Design review of a nanobody against a Bacillus SDR family oxidoreductase

Target, an SDR family NAD(P)-dependent oxidoreductase from Bacillus, or possibly one domain of it: MMNFQHKTVIITGAANGIGEAIACGYAKEGARVVLADIDEEKGKRLEEQLRKESYEVYFIKTDVKQEKDIQRLMSFAAEHCKTIDIFIWQ

Starting nanobody (VHH, 121 residues): EVQLVESGGGLVQPGGSLTLSCAASGSISSFNFMAWYRQAPGKKRELVAGIFSNGIAFYMDSVKGRFTISRDNAKNSVYLQMNSLRAEDTAVYYCTADENKVTIIREDGYWGQGTLVTVSS

The site joins a target helix bearing E67, I70, Q71, M74 and S75 with a strand bearing F87 and I88, followed by W89 in a loop. Binder CDR2 residues I56 and F58 and nearby framework residues cover the helix. Binder F52 rests on target F87 and W89, and V102 in CDR3 meets target I88. Numbering is sequential and follows no antibody scheme. All structures and binding effects here are computed predictions, not experimental results.

1. F52V+V102W+T103L changes CDR2 and CDR3 together. Binder F52 touches target F87 and W89, V102 touches target I88, and T103 only grazes that stretch. Computed binding is about unchanged, so the start remains the running best. V52 keeps only target W89, W102 moves to target Q90, and L103 stays marginal. Opposing effects may cancel.

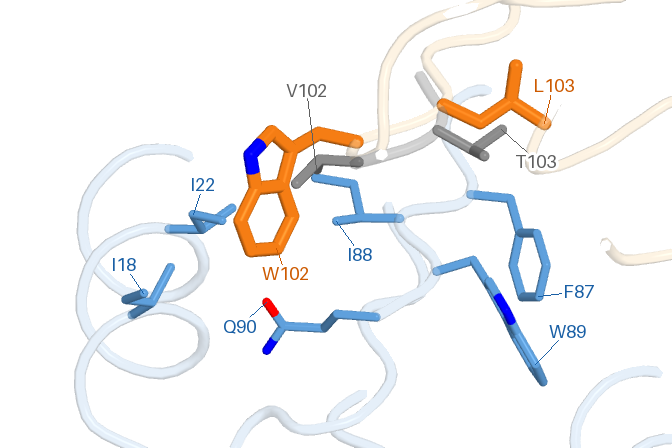
V102W+T103L near target F87, I88, W89 and Q90, with old side chains gray, new ones orange and target residues blue. Only one of the repeated predictions is pictured each time, with dashes for its possible hydrogen bonds; the discussion ignores those that don't recur across predictions.

2. F58M replaces the CDR2 ring lying on target I70 and M74 with a flexible chain. The predicted loss is large, and the change is dropped. No reliable pose emerges, which suggests that this helix face needs the ring's shape as well as its hydrophobicity.

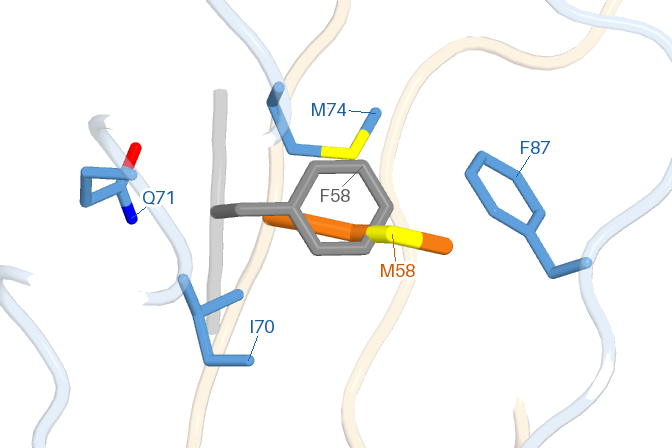
F58M beside target I70, Q71, M74 and F87.

3. R106V replaces a CDR3 arginine that has no lasting target contact. Computed binding goes up, and this becomes the running best. V106 sits against target D85 and F87, and binder V106, I104 and V102 form backbone hydrogen bonds with target D85, F87 and W89, respectively. Binder T103 also settles onto target I88. Valine favors extended backbones, so it probably helps CDR3 pair with the target strand.

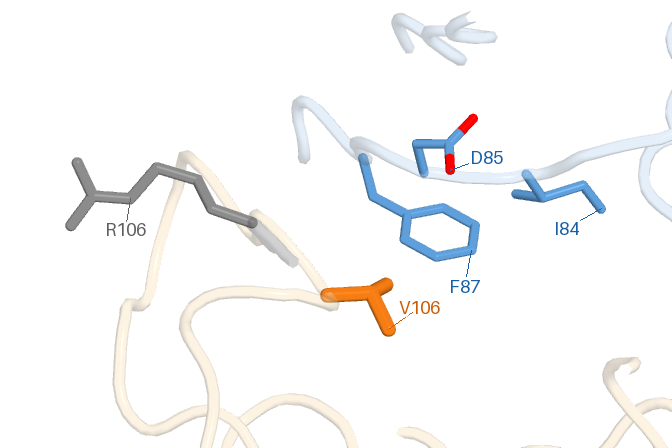
R106V beside target I84, D85 and F87.

4. I56Y puts an aromatic ring where the CDR2 isoleucine meets target K65, E67 and I70. It is predicted to diminish binding sharply, so I56 stays. The variant cannot be placed with confidence, perhaps because tyrosine is too bulky for the start of the helix.

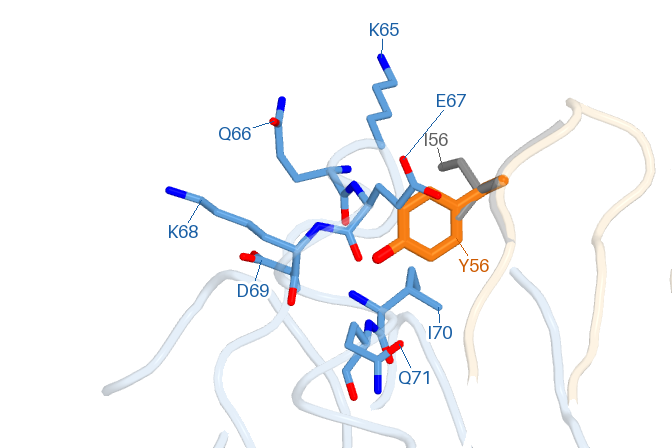
I56Y laid onto the earlier pose, with target residues K65 through Q71.

5. I56K+V102Y changes that same isoleucine and the CDR3 valine whose backbone bonds to target W89. The predicted effect is roughly neutral, and neither change is kept. K56 retains only target I70, while Y102 preserves the backbone bond. Lysine's aliphatic stem may partly substitute for isoleucine, or the changes may offset each other.

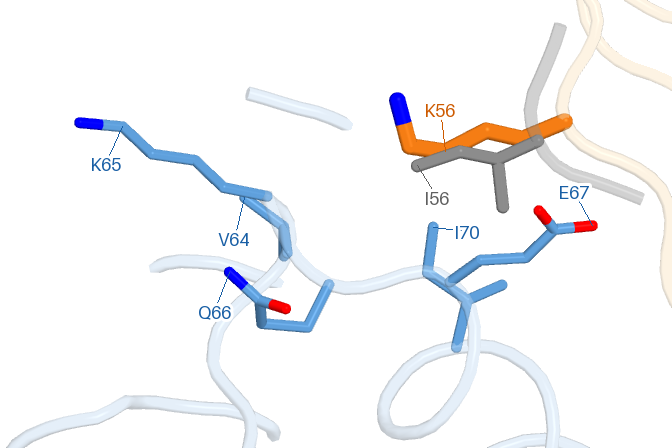
I56K beside target K65, E67 and I70.

6. V102Y+T103I alters neighboring CDR3 residues, the first backbone-bonded to target W89 and the second resting on target I88. A large predicted gain makes this the running best. Y102 keeps the bond, while I103 only brushes target F87. The pose shifts, bringing binder F52 onto target F87 and binder M60 onto target A78, while binder F58 and D61 lose target I70 and S75, respectively. Better overall seating may explain the gain, but neither change can be credited alone.

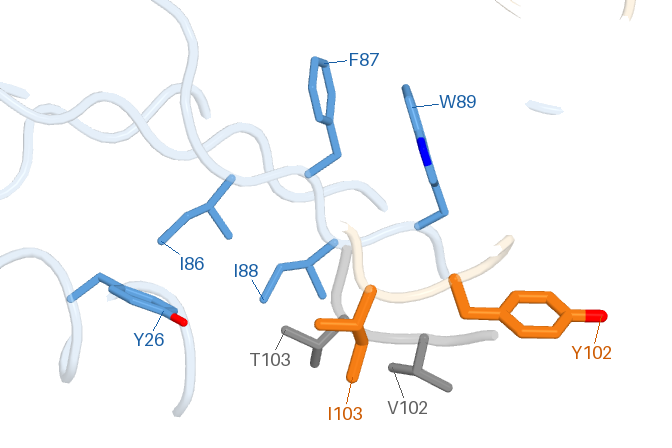
V102Y+T103I near target Y26 and I86 through W89.

7. I56S puts a small polar residue in place of the isoleucine now touching target E67, I70 and Q71. Computed binding goes down steeply, and the change is discarded. S56 hardly reaches target E67. The lost hydrophobic cover probably outweighs a new hydrogen bond from binder K64 to target S75.

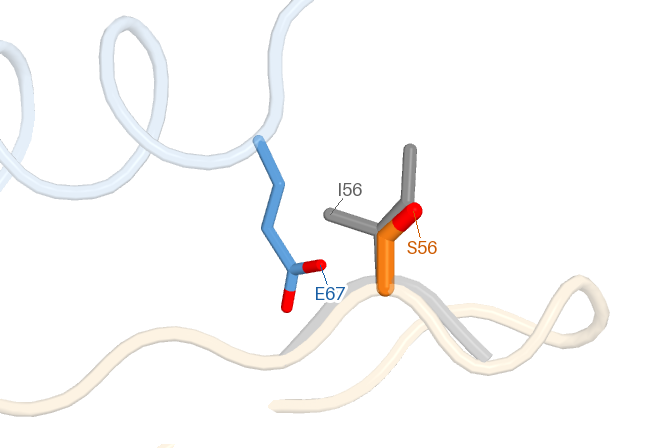
I56S near target E67, with the old binder laid onto the new pose.

8. A57L enlarges a CDR2 alanine whose backbone hydrogen-bonds to target Q71. This is expected to hurt, so A57 stays. L57 merely skims target E67. In a shifted pose, binder Y59 takes over the Q71 bond and the framework gains helix contacts, but binder F52 leaves target F87. The larger side chain may displace CDR2 while adding little itself.

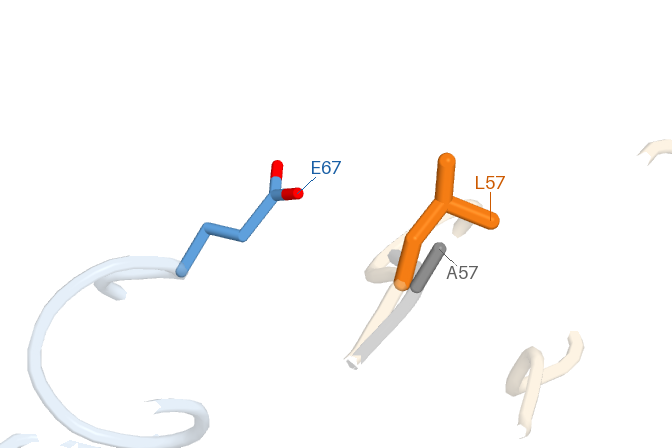
A57L near target E67, with the old binder laid onto the new pose.

9. E107D shortens the CDR3 acid that forms a salt bridge with target K7. The predicted effect is strongly negative, and E107 is retained. The bridge survives, but binder F52 and M60 lose target F87 and A78, respectively. Holding it with a shorter side chain may pull the rest of the interface out of place.

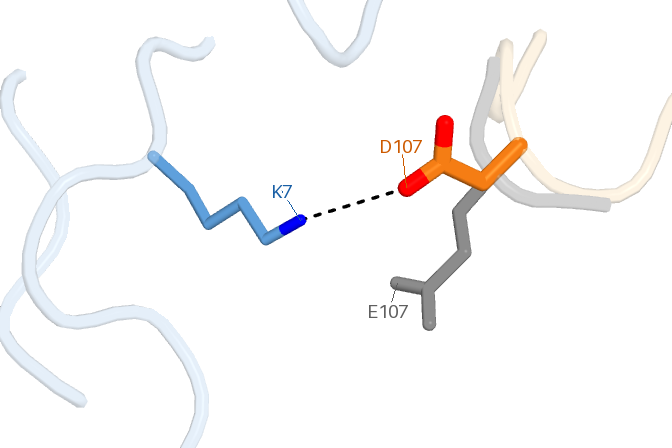
E107D beside target K7.

10. A57Q+I104Y changes the alanine bonded to target Q71 and the CDR3 isoleucine that meets target F87 through both backbone and side chain. The pair brings a predicted loss and is dropped. Y104 keeps those contacts and adds target W89, while Q57 only grazes target E67. The pose shifts, adding CDR2 contacts around the helix, but binder Y37 and L47 leave target I84 and binder F52 leaves target F87. The resemblance to A57L hints at position 57, although I104Y could contribute.

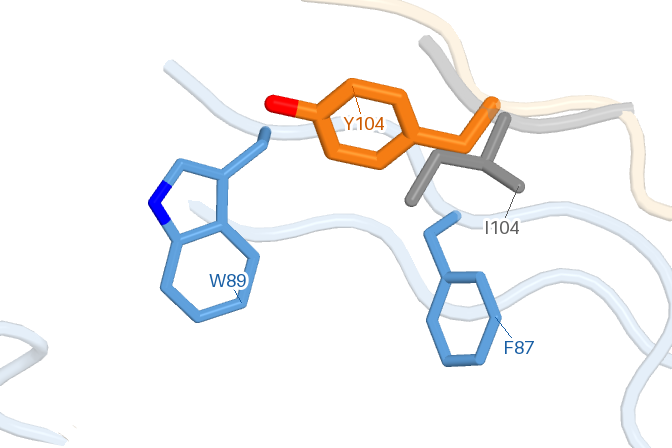
I104Y beside target F87 and W89.

11. Y102D swaps the CDR3 tyrosine, backbone-bonded to target W89, for a small acid. It is expected to hurt greatly, so Y102 stays. The bond persists, but the pose shifts and largely reverses the contact changes of variant 6. The ring may support that seating, or a charge may be poorly tolerated beside this hydrophobic stretch.

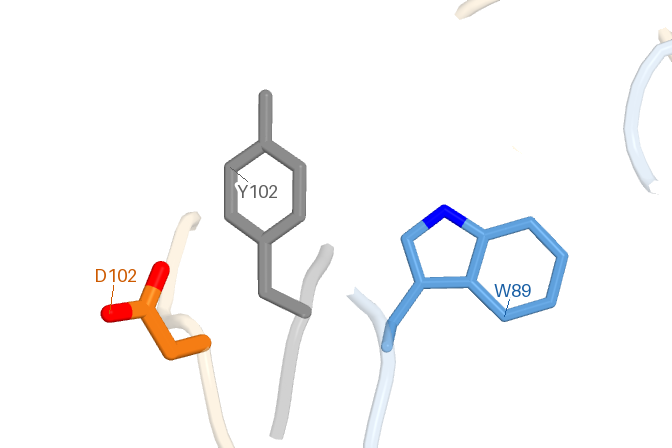
Y102D beside target W89.

12. F33M+F52L+G109L spans all three CDRs. Binder F33 lies on target F87, F52 lies on target F87 and W89, and G109 has no stable contact. The combination is predicted to boost binding and becomes the running best. M33 reaches target F87 and W89, L52 meets target I70 and W89, and L109 still lacks a partner. As the pose shifts, binder N54 and I56 gain contacts along the target's V64 to Q66 loop. Binder Y37 and L47 leave target I84, and Y102 loses its bond to target W89. Nonaromatic side chains may fit better around the target's rings, though the individual effects are not separated here.

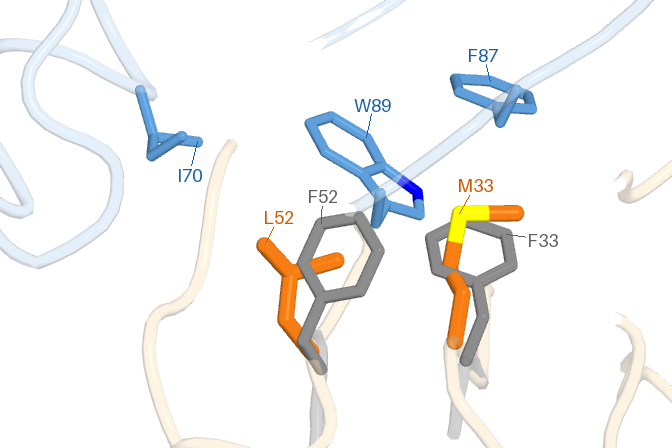
F33M+F52L near target I70, F87 and W89, with the old binder laid onto the new pose.

13. L52F restores the original ring where leucine touches target I70 and W89. Computed binding goes down markedly, so L52 is kept. F52 holds only W89. Binder Y102 regains its bond to that tryptophan, but M33 loses contact with it, and CDR2 loses target V64 and Q66. Leucine therefore matters in this background, plausibly by leaving room for binder M33.

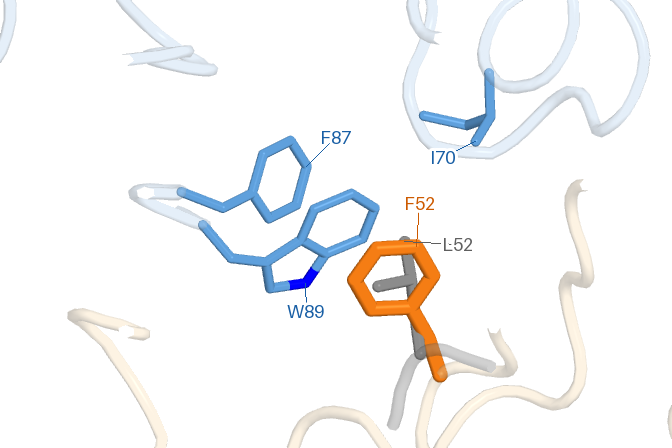
L52F beside target I70, F87 and W89.

14. F58V shrinks the CDR2 residue now spanning target I70, M74 and W89. The result is a large predicted loss, and F58 stays. As with methionine, no dependable pose is found, suggesting that the broad ring anchors the interface.

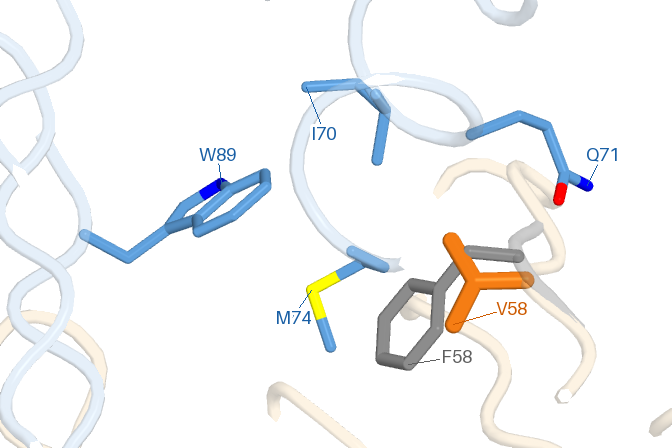
F58V beside target I70, Q71, M74 and W89.

15. K101P places proline at a CDR3 position with no persistent target contact. The predicted effect is positive, and the change joins the running best. P101 also stays clear of the target, while binder N54, I56 and Y102 lose target V64, Q66 and I22, respectively. The contacts do not explain the gain. Proline may stiffen the loop in a useful shape.

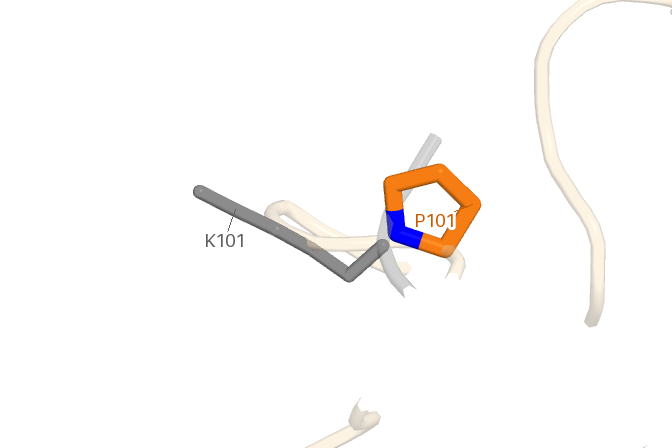
K101P, with no target residue close enough to be drawn.

16. I105K adds a charge where the CDR3 isoleucine lightly brushes target D85 and I86. Computed binding holds about level, and the running best stands. K105 lies against target I86, but the salt bridge between binder E107 and target K7 disappears, possibly an even trade.

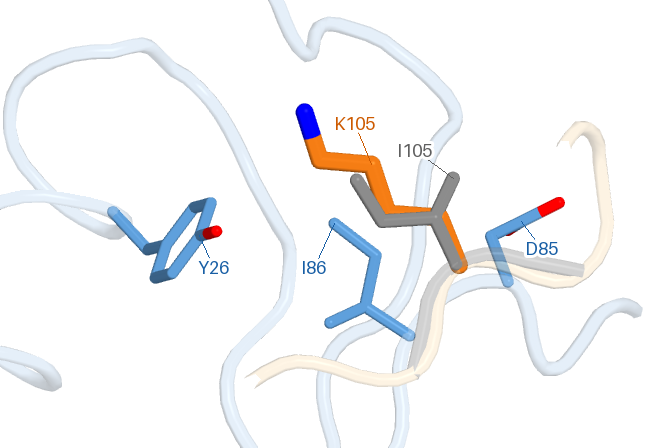
I105K beside target Y26, D85 and I86.

The best design overall is variant 15, which carries F33M+F52L+K101P+V102Y+T103I+R106V+G109L. It has a confidently modelled interface and a large predicted gain over the start.

Final sequence: EVQLVESGGGLVQPGGSLTLSCAASGSISSFNMMAWYRQAPGKKRELVAGILSNGIAFYMDSVKGRFTISRDNAKNSVYLQMNSLRAEDTAVYYCTADENPYIIIVEDLYWGQGTLVTVSS

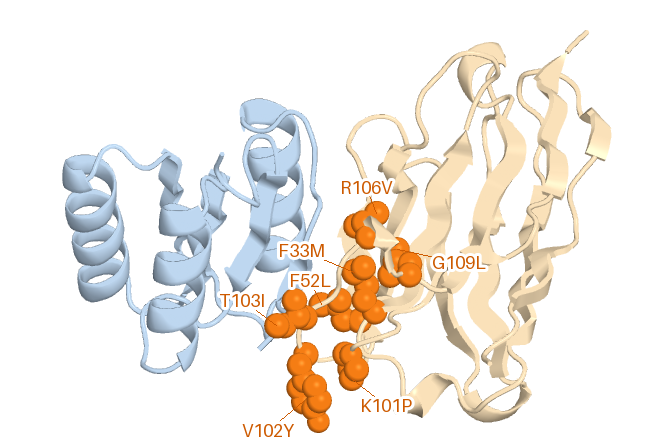
The final complex, with the target pale blue, the binder pale orange and side chains that differ from the start as orange spheres.

The predictions favor a binder that covers the target helix and pairs with the neighboring strand. On the helix side, they favor aromatic F58 over target I70, M74 and W89, aliphatic I56 against target K65, E67 and I70, and a small residue at binder position 57. Binder Y59, M60, D61 and K64 add contacts with target Q71, M74 and S75, though none is varied here. Around target F87 and W89, the preferred arrangement is binder L52 alongside M33.

Along the strand, the predictions favor β-branched I104 and V106, backbone-bonded to target F87 and D85, and a full-length glutamate at 107 for target K7. Binder P101 and the Y102 and I103 pair appear to help through loop shape or seating. The changes to avoid in the binder are removing the ring at 58, tyrosine or serine at 56, enlarging 57, aspartate at 102 or 107, and returning phenylalanine to 52 once M33 and L109 are present.